Tuning a nanobody against a Roadblock/LC7 domain protein

The starting design is a nanobody (VHH) of 116 residues: QLQLVESGGGLVQAGGSMRLSCAASGTFHIMLMGWHRQAPGKQRELVAKISSRYTSYDDSVKGRFTISRDNTKNTVYLQMNSLKVEDTAVYYCAALTYQDIDRVYWGQGTQVTVSS

Its target is a Roadblock/LC7 domain-containing protein from Cyanobacteriota, possibly one domain of the full protein: MTINTAKLESILQNFVTGTSEVQGAALVSPDGLPLASSLPSEMDEERVSAMSAAMLSLGERIGSELSRGFLDRIYVEGEQGYGILTNCGEYAVLLVLASKAAKQGVLLLEIKRVIPELKSALDPIRKISGAYDESSQVDE

Computed backbone of the complex, before any changes:
């Protein structure tokens, strides 16, 4: 059975449509692979994903080199709105695009709410551990 | 389909060192790679795993083994130091991809024999 990208996209679509002032979201691997998205049609998913990975890379270097610790979030505040990159576990980051009207506290709570859903859908430890735990044959 | 090829095994004296390599081929994005080992008559067990951001080790090898990944992300290494006779096993490389996280891909295995 393969990962169902439709599940991830459904989670993101529900998040974008159900959260006031959110204009789009993308789930991206640390290496820039687009995993799922709900973006305005004029935005290029691959380019958004590459930019998200670059932000993560630099943020993690700042965290380590300047002793700030593991990256939690990066905010980009522009004249037209926000780009918020949030750590989404070991295997992904979530980029959220929001309008300038967004209430930051509410936005952060909604982001925190969706993160566990995304992490659960991407957790590969159970699959490797399951093969290991289920038999002496790891190819099951 | 992803192919994994292990190399670097062989015979080594206890206290010695050895480095295993696992080369991945194909057009896949690797989510997680790991090394497992299976001693004669034993079940296969996880030794170490690595993603782009994290590494993890079984307690029995912590401080002696180091997993690392090539900058190209196509090859994973297991540096094994301070080897013990109980490390003797066939070592298998395993991987998960973002394209198919339900499937574990396995290499063919490489024998590591630690003599006293």
């Amino acid at each position: 059975m393969t990962i169902n990208t439709a599940k991830l996209e459904s989670i993101l679509q529900n998040f974008v449509t159900g959260t006031s002032e959110v204009q789009g979201a993308a789930l991206v691997s640390p290496d820039g692979l687009p995993l799922a998205s709900s973006l305005p049609s004029e935005m290029d998913e691959e380019r958004v994903s590459a930019m998200s990975a670059a932000m993560l890379s630099l943020g993690e270097r700042i965290g380590s080199e300047l002793s700030r610790g593991f990256l939690d979030r990066i905010y980009v505040e522009g004249e037209q709105g926000y780009g918020i990159l949030t750590n989404c576990g070991e295997y992904a980051v979530l980029l959220v695009l929001a309008s300038k009207a967004a209430k930051q506290g509410v936005l952060l709570l909604e982001i925190k709410r969706v993160i566990p859903e995304l992490k659960s859908a991407l957790d590969p430890i159970r699959k490797i551990s399951g093969a290991y735990d289920e038999s002496s044959q790891v190819d099951e | 389909q992803l192919q994994l090829v292990e190399s670097g095994g062989g015979l080594v004296q206890a206290g010695g060192s050895m480095r295993l390599s696992c080369a991945a081929s194909g057009t896949f994005h690797i989510m997680l790679m790991g090394w497992h080992r299976q001693a004669p008559g034993k079940q296969r067990e996880l030794v170490a795993k690595i993603s782009s951001r994290y590494t993890s080790y079984d307690d029995s090898v912590k401080g002696r083994f180091t997993i690392s990944r090539d900058n190209t992300k196509n090859t994973v290494y297991l540096q094994m130091n301070s080897l013990k006779v109980e490390d003797t096993a066939v070592y298998y490389c395993a991987a998960l991809t973002y394209q198919d996280i339900d499937r574990v891909y396995w290499g063919q295995g490489t024998q590591v024999t630690v003599s006293s």

All structures and binding changes here come from computational prediction, not laboratory measurement. Numbering runs sequentially along each chain and follows no antibody scheme. Residues belong to the binder unless marked as the target's.

All three binding loops meet the target. In CDR1, His29 rests on target Leu33, while Met31 and Leu32 together cover target Tyr91, Pro124 and Ile128. In CDR2, Ser51 and Tyr54 meet target Glu90, and Arg53 pairs with target Glu60. In CDR3, Leu96 and Tyr98 lie against largely nonpolar surfaces, and Asp102 pairs with target Lys127. Framework residues His36 and Trp106 reach the target's C-terminal stretch. Each variant is made from, and compared with, the best design so far, called the working design.

1. Y98R replaces a CDR3 tyrosine that lies against target Ser29, Leu33, Leu35 and Tyr91 and hydrogen-bonds to the backbone of the last. Computed against the starting design, it is negative for binding and is dropped. No reliable bound arrangement emerges. A flexible, charged side chain is probably a poor substitute for a ring among these mostly nonpolar neighbours.

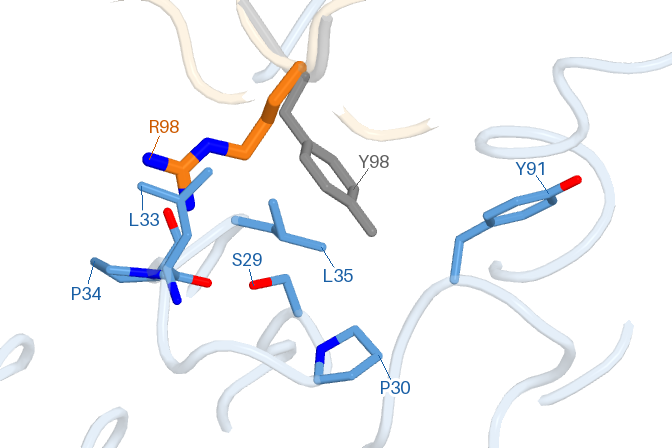
Y98R is overlaid on the earlier design's pose near target Ser29, Leu33, Leu35 and Tyr91, with the old side chain gray, the new one orange and target residues blue. These views use one predicted model apiece and draw its polar contacts as dashes; a bond that most other predictions lack is treated as absent in the text.

2. I101Q changes a CDR3 isoleucine that only grazes target Ala121 and Lys127. With it introduced, predicted affinity rises, and this becomes the working design. Gln101 contacts target Ile3 and forms a backbone-mediated hydrogen bond with target Lys127. His29 also gains a hydrogen bond to target Asp31, and Tyr98 reaches target Ile3, so the benefit may be spread over several positions.

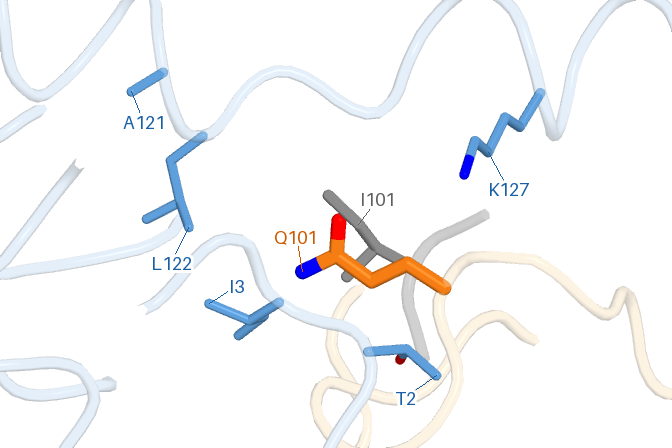
I101Q is shown with target Ile3, Ala121, Leu122 and Lys127.

3. Q99E+R103L alters two CDR3 residues: Gln99, whose backbone hydrogen-bonds to that of target Thr2, and Arg103, which has no stable contact. Predicted binding strength seems about level with the working design, which stays. The binder shifts, Glu99 only brushes target Thr2, and Arg53 reaches target Leu56, while hydrogen bonds to target Asp31 and Tyr132 disappear. Gains and losses may roughly cancel.

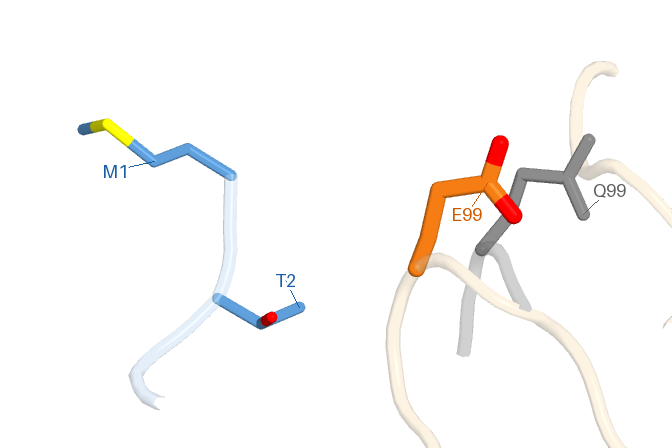
Q99E is shown beside target Met1 and Thr2.

4. R53D reverses the charge of a CDR2 residue that forms a salt bridge with target Glu60 and a hydrogen bond with target Asn87. The computed effect is strongly negative for binding, and Arg53 stays. The binder can no longer be placed with confidence. Aspartate is probably too short to keep those contacts, and target Glu60 may repel it.

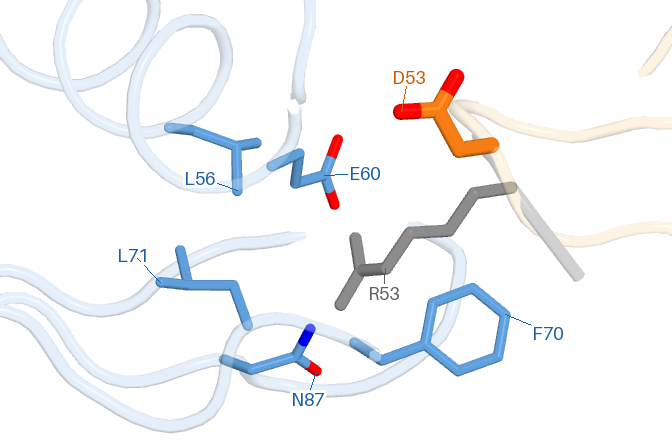
R53D is shown with target Leu56, Glu60, Phe70 and Asn87.

5. R53Y+S56N+L96V+Q101I changes the same arginine, the noncontacting Ser56 in CDR2, and Leu96, which touches target Pro124, Lys127 and Ile128. It also reverts Gln101, the partner of target Ile3 and Lys127. Predicted affinity rises, and all four replacements are carried forward. In a shifted pose, Tyr53 lies against target Pro30, Leu56 and Glu60, Ile101 meets target Leu122, and Tyr54 gains target Phe70. Asn56 and Val96 make no lasting contact. Added nonpolar packing may outweigh the lost salt bridge, though no single replacement can be credited.

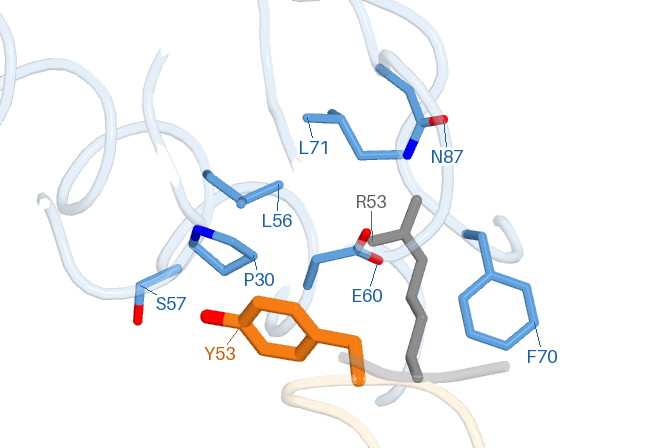
R53Y is shown with target Pro30, Leu56, Glu60 and Asn87.

6. S51T+S52A+Y53R+I101V mainly reworks CDR2. Ser51 hydrogen-bonds to target Glu90, Ser52 and Tyr53 share target Pro30, and Ile101 touches target Leu122. Modelled binding seems weaker, so the variant is set aside. Thr51 stays against target Tyr91 but loses its hydrogen bond, Ala52 keeps its contact, Arg53 recovers the salt bridge, and Val101 moves to target Ile3. Losing either the serine's bond or the tyrosine ring could explain the decline.

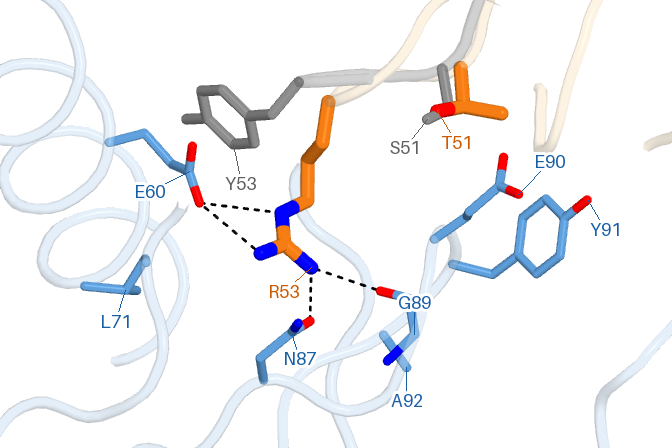
Y53R and S51T are shown with target Glu60, Asn87, Glu90 and Tyr91.

7. G34V+S52A adds a side chain at CDR1's Gly34, which has no regular partner, and removes the hydroxyl from Ser52, next to target Pro30. The pair is computed to be positive for binding and joins the working design. Val34 reaches target Ile128, and Ala52 remains on target Pro30. The binder resettles, adding contacts with target Asp31, Leu122 and Lys127. Both new side chains plausibly suit their nonpolar neighbours, but this variant cannot separate their effects.

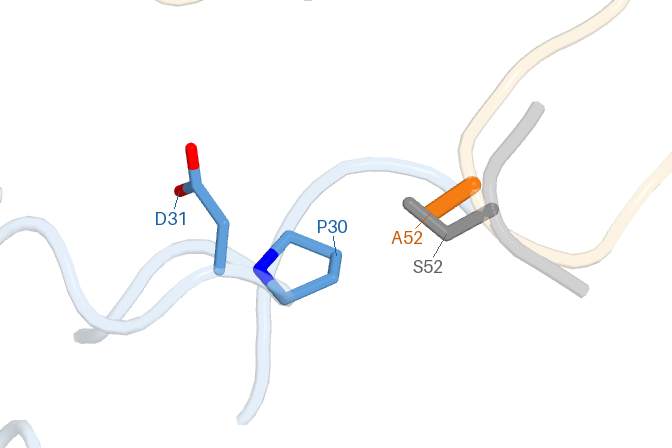
S52A is shown beside target Pro30 and Asp31.

8. Y54F+D100Y alters Tyr54, which rests on target Phe70 and Glu90 and hydrogen-bonds to target Asn87, and CDR3's Asp100, which skims target Thr2. With the pair introduced, predicted affinity falls, and neither is kept. The pose moves, and Phe54 retains the packing without the hydrogen bond, while Tyr100 hardly reaches target Met1. The missing hydroxyl is a plausible cause, although Tyr100 may contribute.

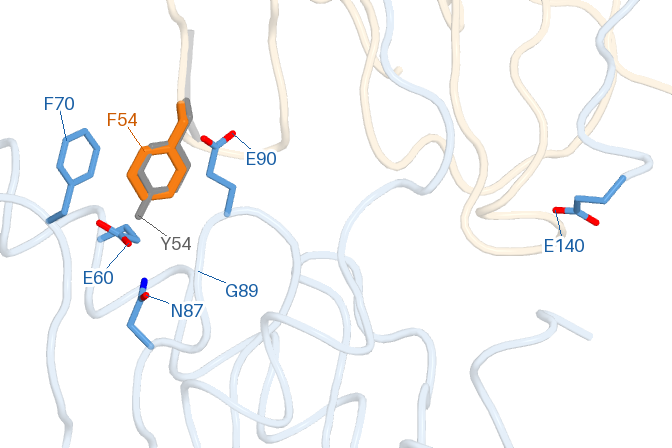
Y54F is shown with target Phe70, Asn87 and Glu90.

9. F28G+Q99E+D102N changes Phe28, a CDR1 residue without a stable contact, Gln99, lightly touching target Thr2, and Asp102, salt-bridged to target Lys127. Predicted binding strength seems higher, and all three are adopted. Gly28 still has no partner, Glu99 makes a backbone-to-backbone hydrogen bond with target Ile3, and Asn102 both packs against and hydrogen-bonds to target Lys127. A few contacts elsewhere lapse. CDR3 may be better seated, but the individual contributions are unresolved.

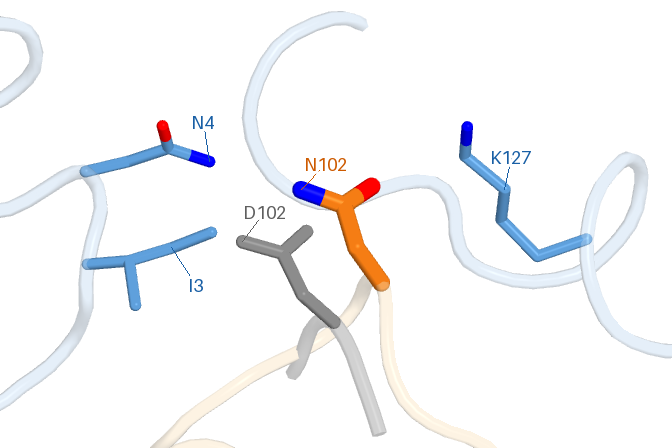
D102N is shown with target Ile3, Asn4 and Lys127.

10. Y54F+Y98K+D100N+N102R removes the hydroxyl that bonds to target Asn87 and the ring lying on target Leu33, Leu35 and Tyr91. It also changes Asp100, just touching target Ile3, and Asn102, bonded to target Lys127. The computed result is strongly negative for binding, and the variant is discarded. No dependable pose is found. Lys98 may fit the nonpolar patch as poorly as arginine does, and target Lys127 may repel Arg102.

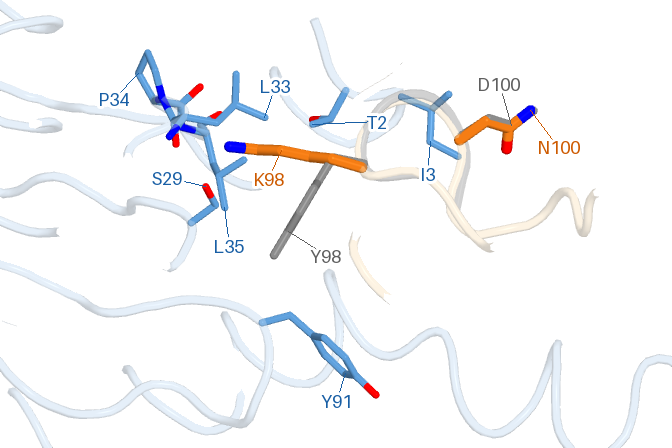
Y98K and D100N are overlaid on the earlier design's pose near target Ile3, Leu33, Leu35 and Tyr91.

11. V34G takes away the side chain that touches target Ile128. With glycine restored, predicted affinity holds about steady, and the working design keeps Val34. The contact disappears, but the binder shifts and Ile101 picks up target Pro124. Valine therefore looks dispensable here. That hints that S52A mattered more in variant 7, although the surrounding sequence has since changed.

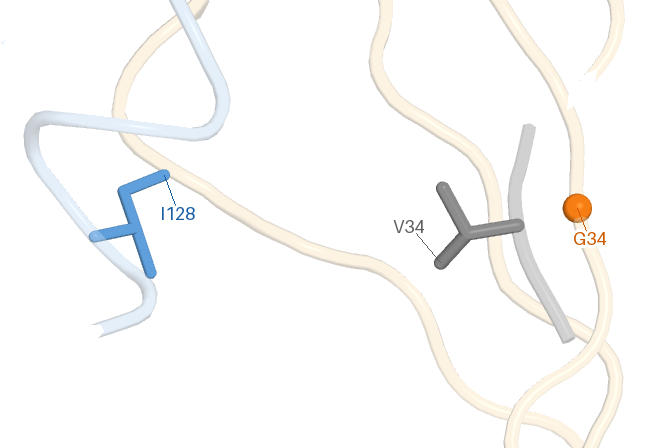
V34G is shown beside target Ile128.

12. Y53R+Y54S removes both CDR2 rings, one on target Pro30, Leu56 and Glu60, the other contacting target Phe70, Asn87 and Glu90. Modelled binding seems weaker, and both tyrosines stay. Arg53 forms the salt bridge and hydrogen-bonds to target Asn87 and nearby backbone. Ser54 bonds to target Glu90 but leaves target Phe70, and Glu99 loses its backbone bond. The new polar interactions apparently fail to make up for the rings, perhaps because polar groups must shed water to pair.

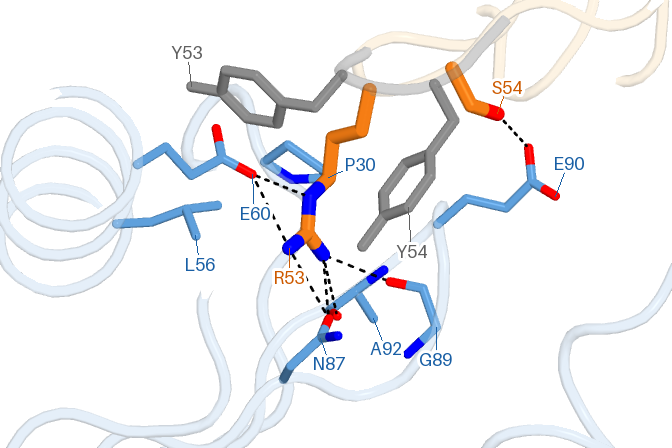
Y53R and Y54S are shown with target Pro30, Leu56, Glu60, Asn87 and Glu90.

13. L32K+V34L+S51D changes Leu32, on target Tyr91 and Ile128, Val34, also on target Ile128, and Ser51, bonded to target Glu90. Computed against the working design, the set is strongly negative for binding and is rejected. The binder has no trustworthy placement. Lys32 would plausibly bury a charge, Asp51 would face another acid, and Leu34 might crowd the surface. Any of these could be responsible.

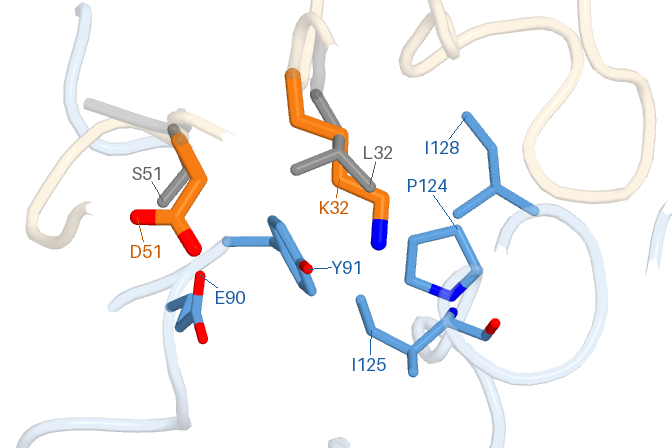
L32K and S51D are overlaid on the earlier design's pose near target Glu90, Tyr91 and Ile128.

14. Y54K+Y98L+I101Y replaces the tyrosine on target Phe70, the tyrosine on target Leu33 and Leu35, and the isoleucine on target Leu122. With these introduced, predicted affinity falls sharply, and none is retained. The pose is too uncertain to read contacts from. Leu98 is nonpolar but offers neither ring nor hydroxyl, so hydrophobicity alone may be insufficient there, though the other replacements cloud that inference.

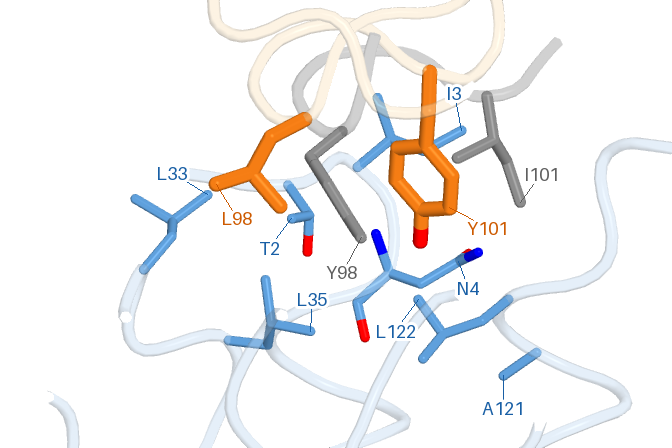
I101Y and Y98L are overlaid on the earlier design's pose near target Ile3, Leu33, Leu35 and Leu122.

15. G28F+A52S+Y53R+E99Q restores four starting residues. Gly28 has no partner, Ala52 and Tyr53 share target Pro30, and Glu99 bonds to the backbone of target Ile3. Predicted binding strength seems lower, so the working design stands. Phe28 makes no stable contact, Gln99 bonds to the backbone of target Thr2 and Ile3, and Arg53 regains its polar contacts. However, Ser52 only skims target Pro30 and Asp31, and Tyr54 loses its bond to target Asn87. A poorer CDR2 fit is a reasonable guess.

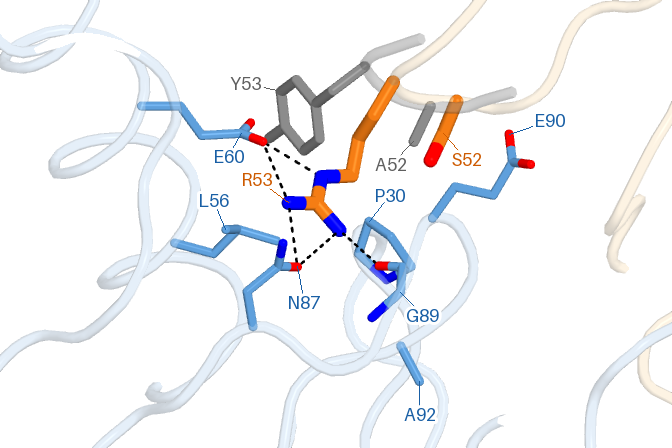
Y53R and A52S are shown with target Pro30, Leu56, Glu60 and Asn87.

16. L32Q+Y54L+D100S+I101V spans all three loops. Leu32 sits on target Tyr91 and Ile128, Tyr54 on target Phe70 and Glu90, and Ile101 on target Leu122, while Asp100 grazes target Ile3. The computed effect is strongly negative for binding, and the variant is dropped. No convincing complex results. A polar residue at 32 and the lost ring at 54 are likely suspects, but neither is tested alone.

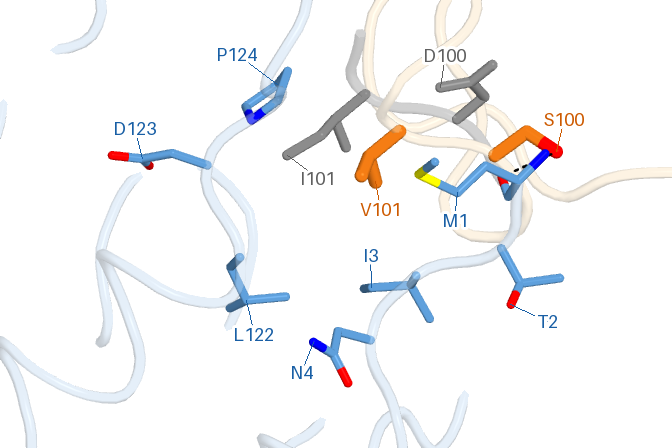
I101V and D100S are shown with target Thr2, Ile3, Leu122 and Pro124.

17. Y54A+A94L trims the tyrosine contacting target Phe70, Asn87 and Glu90 and enlarges a CDR3 alanine that scarcely reaches target Ile128. With both introduced, predicted affinity falls steeply, and the working design is unchanged. Ala54 keeps only target Glu90, while Leu94 settles against target Ile128 and Met31 gains target Leu122. The lost ring and hydrogen bond probably outweigh these additions, although the bulkier Leu94 could carry its own cost.

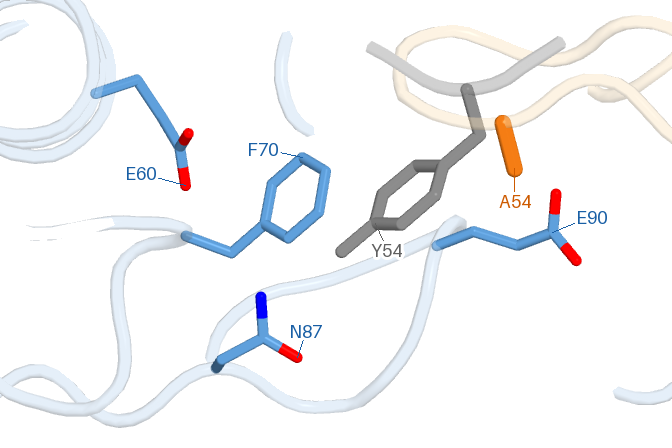
Y54A is shown with target Glu60, Phe70, Asn87 and Glu90.

The best design overall is variant 9, which differs from the start by F28G+G34V+S52A+R53Y+S56N+L96V+Q99E+D102N. It is predicted to bind far better than the starting design, with moderate confidence in the modelled interface.

Its sequence is: QLQLVESGGGLVQAGGSMRLSCAASGTGHIMLMVWHRQAPGKQRELVAKISAYYTNYDDSVKGRFTISRDNTKNTVYLQMNSLKVEDTAVYYCAAVTYEDINRVYWGQGTQVTVSS

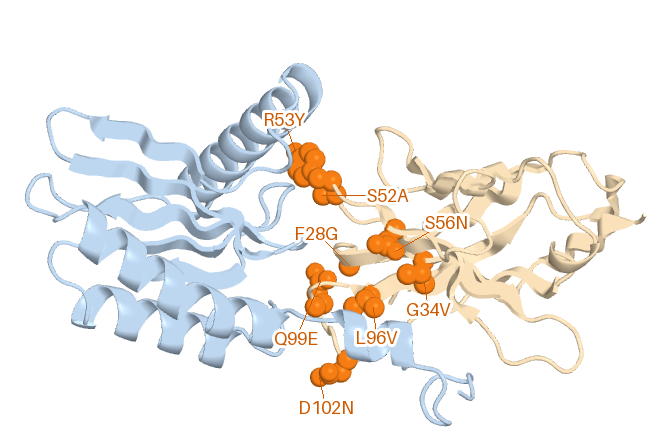
The whole final complex is shown with the target pale blue, the binder pale orange and the side chains that differ from the start as orange spheres.

For this target, the predictions favor tyrosines that combine packing with a hydrogen bond. Tyr98 covers target Ser29, Leu33, Leu35 and Tyr91, and Tyr54 spans target Phe70 and Glu90 while bonding to target Asn87. Every variant replacing either fares worse, although only position 98 is tested alone. At 53 the predictions lean toward another tyrosine, against target Pro30, Leu56 and Glu60. Each variant restoring arginine loses ground despite its salt bridge, always with other replacements present.

Around these rings, the favored design has a small hydrogen-bond donor at 51 for target Glu90, alanine at 52 for target Pro30, and nonpolar residues at 31, 32, 96 and 101 for the surface formed by target Tyr91, Leu122, Pro124 and Ile128. Neutral Asn102 serves as a partner for target Lys127, position 99 holds target Ile3 through its backbone, and position 34 accepts valine or glycine.

The predictions argue against a positive charge at 98, an acid at 53, and giving up Tyr54. Less directly, they caution against an acid at 51, polar or charged residues at 32, and arginine at 102.